# Shaping a minibinder against a TetR family regulator

The target is a TetR family transcriptional regulator from Streptomyces.

Target sequence: MNTEHFLAYVDGRQIRWRLALEQCINEAGTDPRARLLAIFDALRSCAASQQGLRSFSFTHAITELAGPQDPVRAMVTTHKETLRQQMLELSEATGTPDPDLLTDQLLLVYEGAIANHAFGNVDNATDKAHTTARQLIAAASPLPLNTFLVDRDPESPLP

Starting binder sequence: SEQDKKEAALLYKLYEESRKKIRKMLDSGDYTNEDLADLLDDILESFIEKFIKHIKNFNLFERKFNKFMADLIKDFGIPDEVANAVFGQ

Every structure and every change in binding described here comes from prediction, not measurement.

## Helices 2 and 3 at the target surface

The binder with Phe58→Arg and Gln89→Val is predicted to bind about as well as the starting design, which remains the baseline, the best design so far. In helix 3, binder Phe58 lies against target Phe6, Ile62, Leu65, Ala66, Asp70 and Val72. Arginine gives up Ile62, Ala66 and Val72 but forms a salt bridge with Asp70, which may offset the lost nonpolar packing. Binder loop residue 89 only grazes the target in either form.

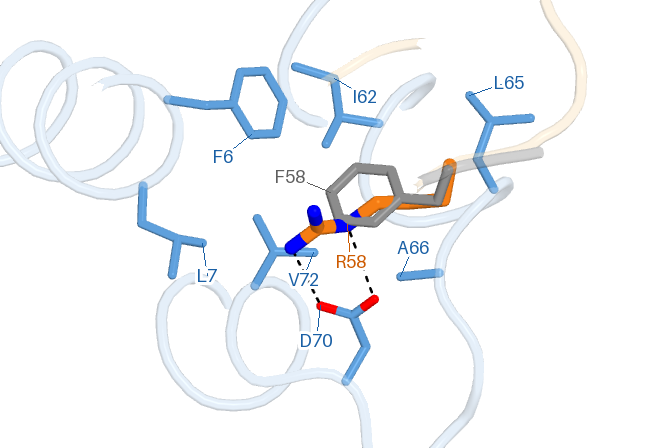
Phe58→Arg, with the old side chain gray, the new one orange, and target residues including Phe6, Leu65 and Asp70 blue. Only one of the repeated predictions is pictured each time, with dashes for its possible hydrogen bonds; the text counts only contacts that most of the models share.

For Leu44→Lys with Phe58→Tyr, the computed call is far worse. No reliable bound arrangement emerges, so the new contacts are unknown. Binder Leu44, in helix 2, rests on target Tyr9, and both edits bring polar groups into largely nonpolar contacts, a plausible cost.

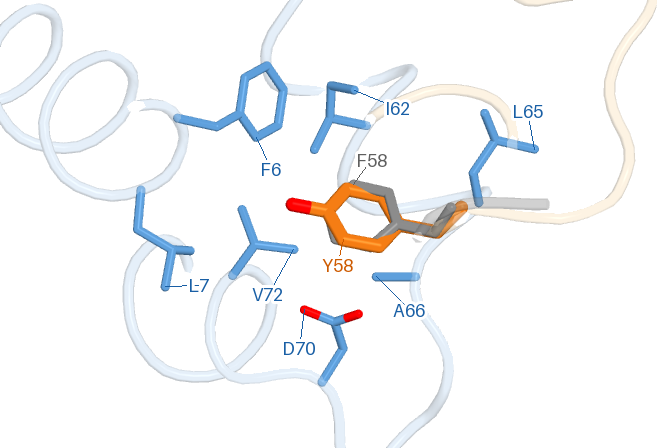
Phe58→Tyr, shown with target Phe6, Ile62, Leu65 and Val72.

Where Leu44→Ala and Asn59→Lys are made, predicted affinity climbs. Alanine still reaches target Tyr9, and binder Asp41 now lies against that ring too. In helix 3, Asn59 hardly meets target Asp70, whereas the longer, positive lysine forms a salt bridge with it. Either a better fit around Tyr9 or the new charge pair could be responsible. Both edits enter the baseline.

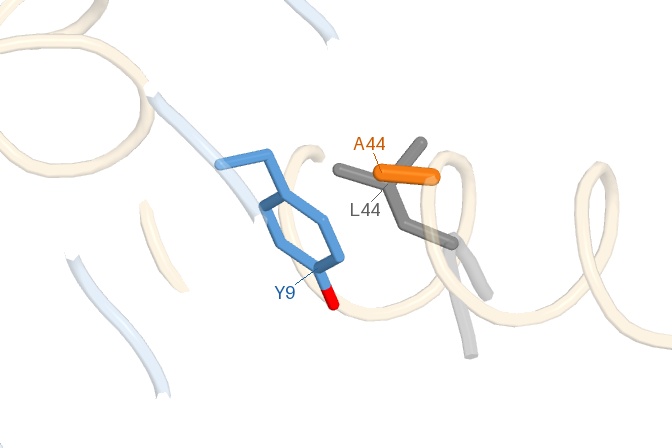
Leu44→Ala beside target Tyr9.

The mutant with Ile48→Phe and Phe65→Met is predicted to be a far weaker hit than the baseline. Binder Ile48 in helix 2 and Phe65 in helix 3 both contact target Phe6 and Tyr9. The mutant cannot be placed on the target with confidence, so it is only an inference that a bulky ring at 48 or a flexible chain at 65 spoils this shared fit.

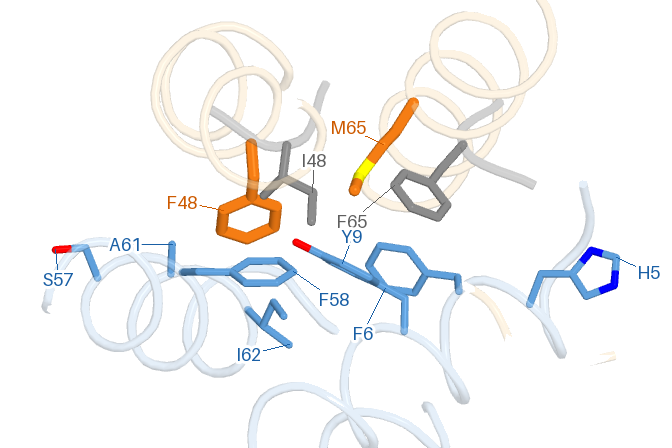
Ile48→Phe and Phe65→Met, with target Phe6, Tyr9 and Phe58.

For Glu45→Asp with Val86→Phe, the prediction is worse binding. Binder Glu45, in helix 2, pairs with target Arg54 and touches target Phe58. The shorter aspartate keeps the latter contact but turns to target Tyr9 and Arg13, while binder Asp41 loses its bonds to both. The two acids may be competing for partners in this mutant. Binder residue 86, in helix 4, contacts Tyr9 either way.

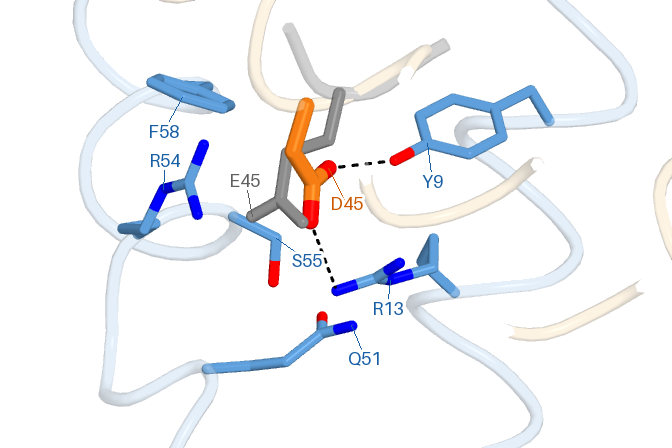
Glu45→Asp among target Tyr9, Arg13, Arg54 and Phe58.

## Helix 3 and the target's N-terminus

With Phe51→Val and Asn66→Leu, modelled affinity rises. Binder residue 51, in helix 2, has no lasting target contact before or after. Asn66, in helix 3, hydrogen-bonds to the backbone of target His5 and Phe6; leucine trades those bonds for packing against Met1, Asn2, His5 and Phe6. Binder Glu62 also gains a hydrogen bond to target Thr3. A nonpolar side chain seems to suit this end of the target, although Val51 could contribute indirectly. Both edits are carried into the new baseline.

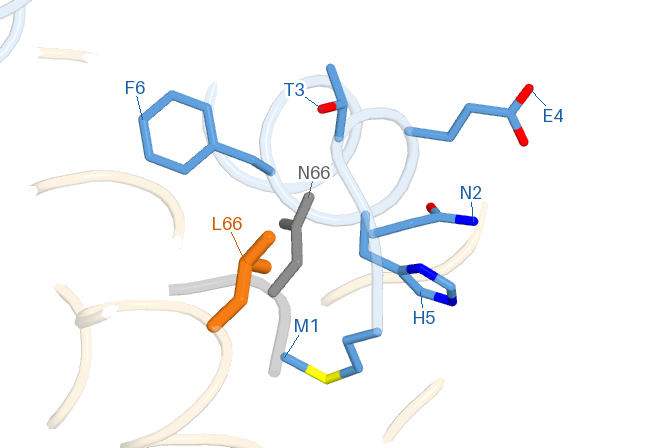
Asn66→Leu alongside target residues Met1 through Phe6.

The binder with Phe58→Tyr and Leu66→Tyr is expected to be a far weaker hit than the baseline. Tyr58 keeps most of phenylalanine's neighbours but loses target Ile62. Tyr66 retains target Met1 and His5 while losing Asn2 and Phe6. The added hydroxyl at 58 and the larger ring at 66 may each fit poorly.

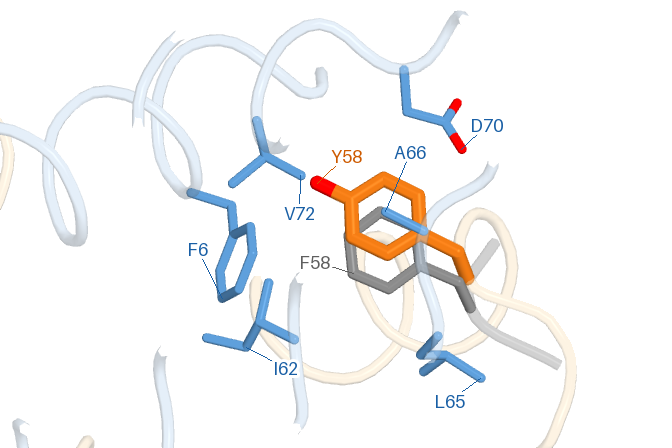
Phe58→Tyr among target Phe6, Ile62, Leu65 and Asp70.

For Glu62→Arg with Leu66→Asn, the computed call is worse. In helix 3, Arg62 forms a salt bridge with target Asp70 but abandons glutamate's hydrogen bond to target Thr3. Asn66 bonds to the backbone of target Phe6 and gives up leucine's packing on Met1 and Asn2. The new polar contacts apparently do not repay those losses.

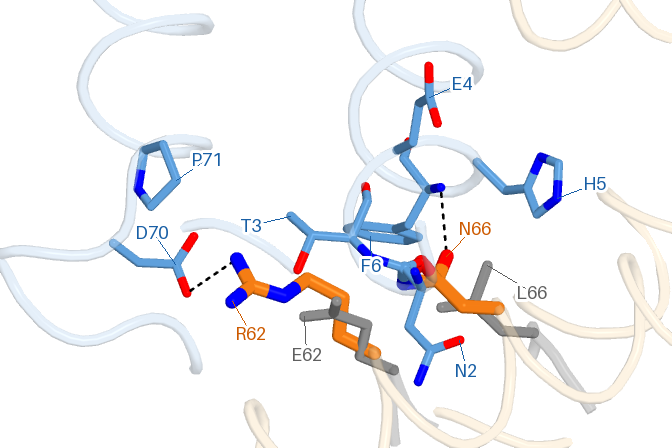
Leu66→Asn and Glu62→Arg, with target Thr3, His5, Phe6 and Asp70.

## Charged positions on helices 2 and 3

Where Glu45→Asp and Glu49→Trp are made, predicted affinity slips. In the current baseline, binder Glu45 pairs with target Arg13 and hydrogen-bonds to the backbone of target Ser55. Aspartate keeps Arg13 and adds a salt bridge to target Arg54, but loses Ser55. One helical turn along, Trp49 stays against Arg54 and adds target Ser57. Aspartate's shorter reach may matter, as may removing a negative charge beside an arginine.

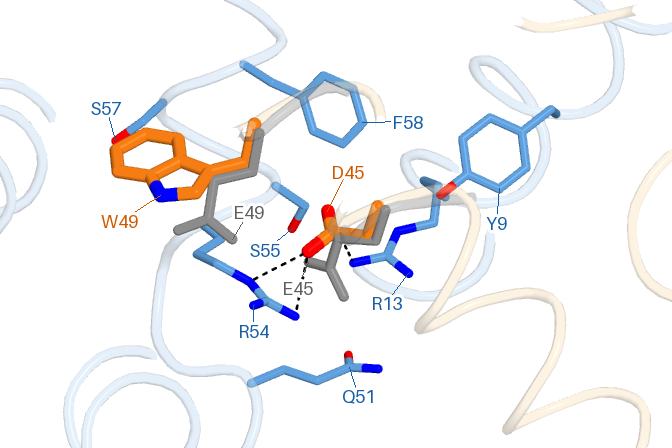
Glu45→Asp and Glu49→Trp, with target Arg13, Arg54, Ser55 and Ser57.

The mutant with Glu62→Lys and Leu66→Asn is a weaker predicted hit than the baseline. Lysine stays against target Thr3 and Phe6 and pairs with Asp70, but the hydrogen bond to Thr3 disappears. Asn66 bonds to the backbone of target Asn2, His5 and Phe6, while target Met1 loses touch with binder residues 66, 70 and 87. Both mutants that restore Asn66 fall behind, which points toward leucine, although both also reverse the charge at 62.

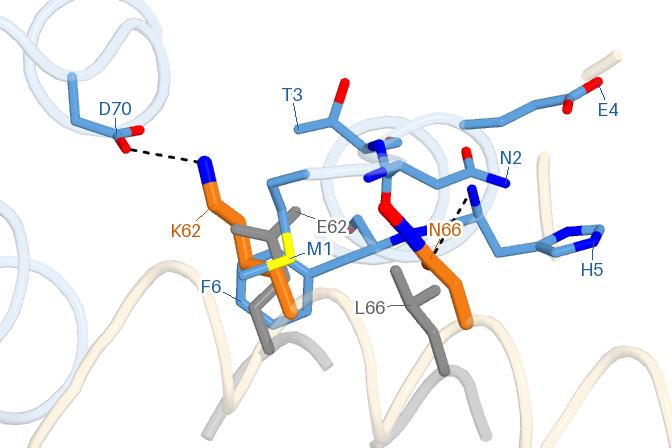
Leu66→Asn and Glu62→Lys, with target Met1, Thr3, Phe6 and Asp70.

## Around target Tyr9

For Ala44→Gly with Phe65→Leu, the modelled result is far worse. Without alanine's methyl group, binder residue 44 scarcely reaches target Tyr9. Binder Leu65 keeps target Phe6 but also loses Tyr9, and binder Phe61 comes away from Phe6. The edits withdraw packing from the same tyrosine, a likely cause, and glycine may loosen helix 2 as well.

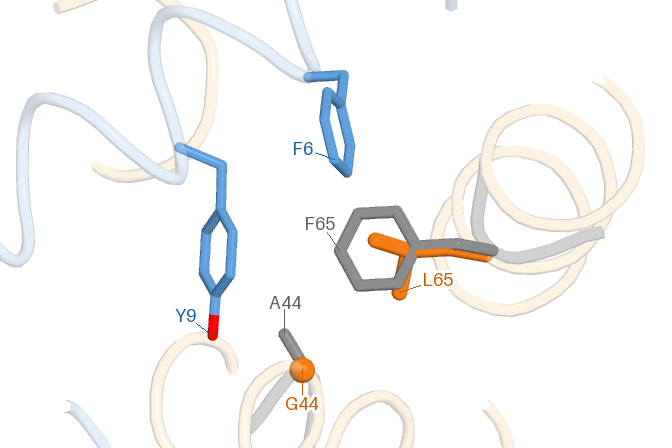
Phe65→Leu and Ala44→Gly beside target Phe6 and Tyr9.

With Glu45→Leu and Phe87→Val, computed affinity drops sharply. Leu45 lies against target Arg13, Gln51 and Arg54, but its side chain can supply neither glutamate's salt bridge to Arg13 nor its hydrogen bond to Ser55. In helix 4, binder Phe87 spans target Met1, His5 and Tyr9, whereas the small valine merely brushes Tyr9. Binder Ala44 also loses that ring. Both polar and nonpolar losses probably contribute.

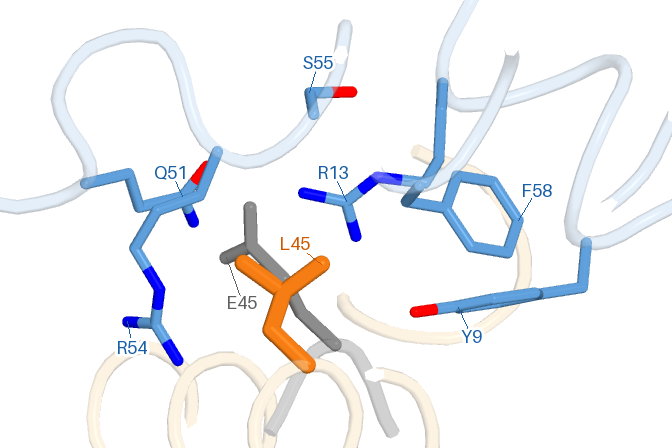
Glu45→Leu among target Tyr9, Arg13, Gln51, Arg54 and Ser55.

## The patch at target Ile62 and Leu65

The binder with Ile52→His and Ile55→Met is predicted to be a much weaker hit than the baseline. Binder Ile52, in helix 2, sits on target Ala61, Ile62 and Leu65, and histidine makes only glancing contact there. A flat, polar ring seems a poor match for this aliphatic patch. In the following binder loop, Ile55 only skims target Leu65, and methionine finds no regular partner.

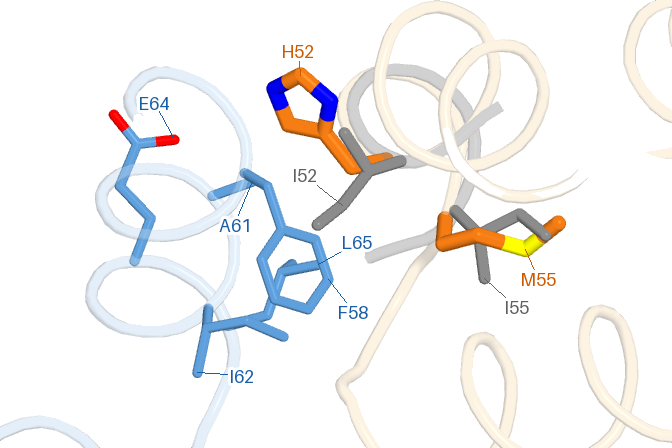
Ile52→His and Ile55→Met, with target Ala61, Ile62 and Leu65.

For Lys56→Ile with Phe58→Tyr, the predicted call is worse. Binder loop residue 56 has only a faint contact with target Leu65 either way, while Tyr58 again loses target Ile62. That loss cannot be the whole explanation, because the Arg58 mutant shares it and holds level. Tyrosine may bring polarity to the patch without arginine's compensating salt bridge, though it is never tested alone.

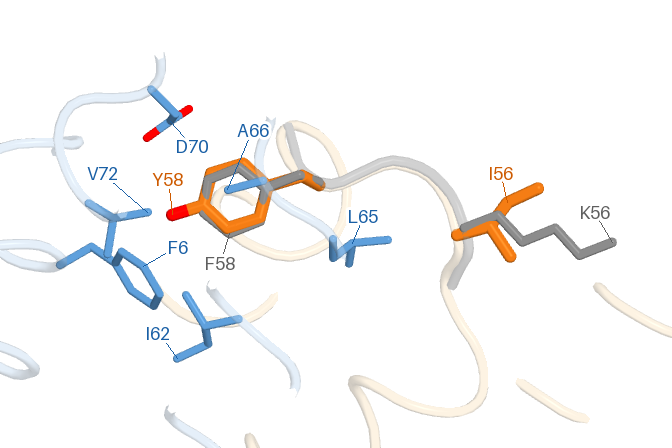
Phe58→Tyr and Lys56→Ile, with target Phe6, Ile62, Leu65 and Asp70.

Where Asp42→Thr and Ile52→Trp are made, expected affinity slips. Threonine preserves the hydrogen bond from binder position 42, in helix 2, to target Gln51. Trp52 touches target Ala61 and Leu65 but misses Ile62, which binder Ile48 also loses. Taken with the histidine mutant, this suggests that the patch prefers a compact aliphatic side chain to a ring.

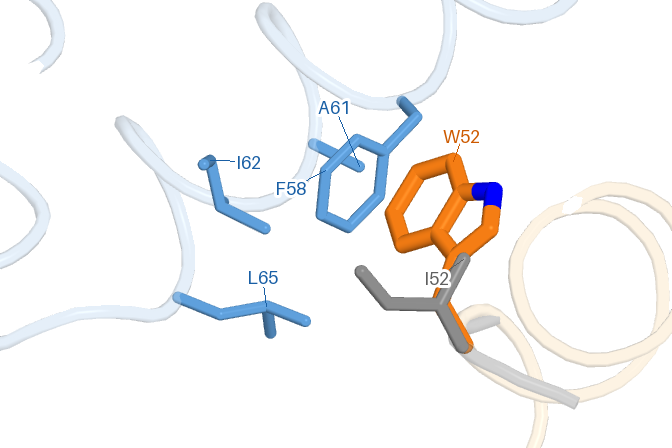
Ile52→Trp beside target Phe58, Ala61, Ile62 and Leu65.

## Along the target's first helix

The mutant with Asp38→Ala and Phe65→Ile is modelled as a weaker hit than the baseline. Binder residue 38, in helix 2, makes no persistent target contact in either form. Ile65 keeps target Phe6 and loses Tyr9, just as leucine does at this position. Phenylalanine's ring appears to supply the reach needed to touch both aromatic residues.

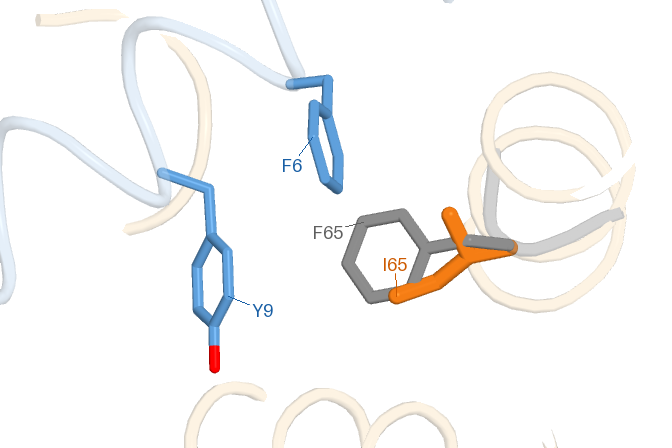
Phe65→Ile beside target Phe6 and Tyr9.

For Ala44→Met with Ala70→Trp, the computed call is far worse. Each larger side chain keeps its partner: target Tyr9 for Met44, and target Met1 for Trp70 in helix 3. However, binder Asp41 and Glu45 lose hydrogen bonds to Tyr9, and binder Val86 no longer rests on it. Added bulk at either site may push these neighbours out of position.

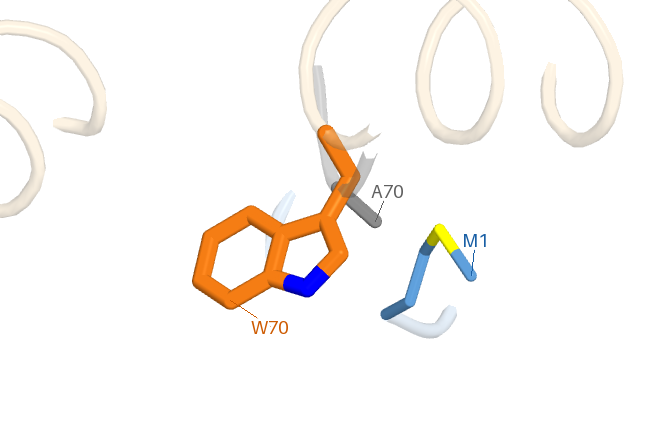
Ala70→Trp beside target Met1.

## The interface as a whole

The best design carries Leu44→Ala, Phe51→Val, Asn59→Lys and Asn66→Leu. It is predicted to bind far better than the start, and its interface is modelled with confidence.

Final binder sequence: SEQDKKEAALLYKLYEESRKKIRKMLDSGDYTNEDLADLLDDIAESFIEKVIKHIKNFKLFERKFLKFMADLIKDFGIPDEVANAVFGQ

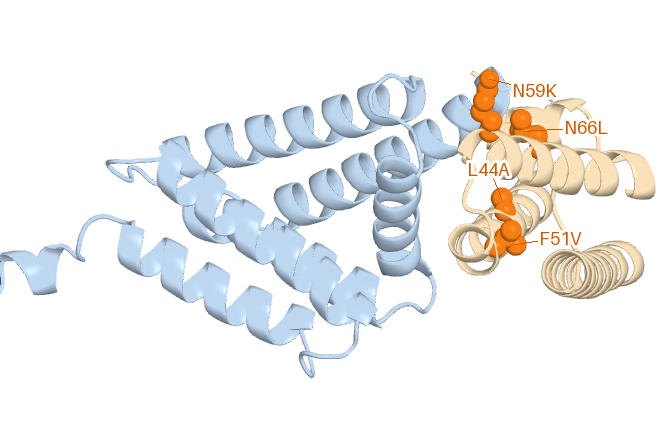
The final complex, with the target pale blue, the binder pale orange, and side chains that differ from the start as orange spheres.

The predictions favor a binder that fits closely around target Phe6 and Tyr9. Because edits come in pairs, each positional preference is an inference. Binder position 44 does best with alanine, positions 65 and 87 with phenylalanine, and position 48 with isoleucine. Binder Ile52 and Phe58 cover the nonpolar patch at target Ile62 and Leu65, although arginine appears tolerable at 58. Binder Leu66 supplies nonpolar packing along the target's N-terminus.

Among polar contacts, the models favor binder Asp41 facing target Arg13 and Arg16, a full-length glutamate at 45 reaching target Arg13 and Ser55, and Glu62 bonding to target Thr3. Binder Lys59 is retained, but its salt bridge is not among the final contacts, so its role is uncertain, as is that of Val51.

The predictions argue against glycine, lysine or methionine at binder position 44, a shorter or uncharged residue at 45, rings at 48 or 52, tyrosine at 58, a positive charge at 62 combined with asparagine at 66, and loss of the ring at 65. They favor side chains that fill their own site while leaving their neighbours' contacts intact.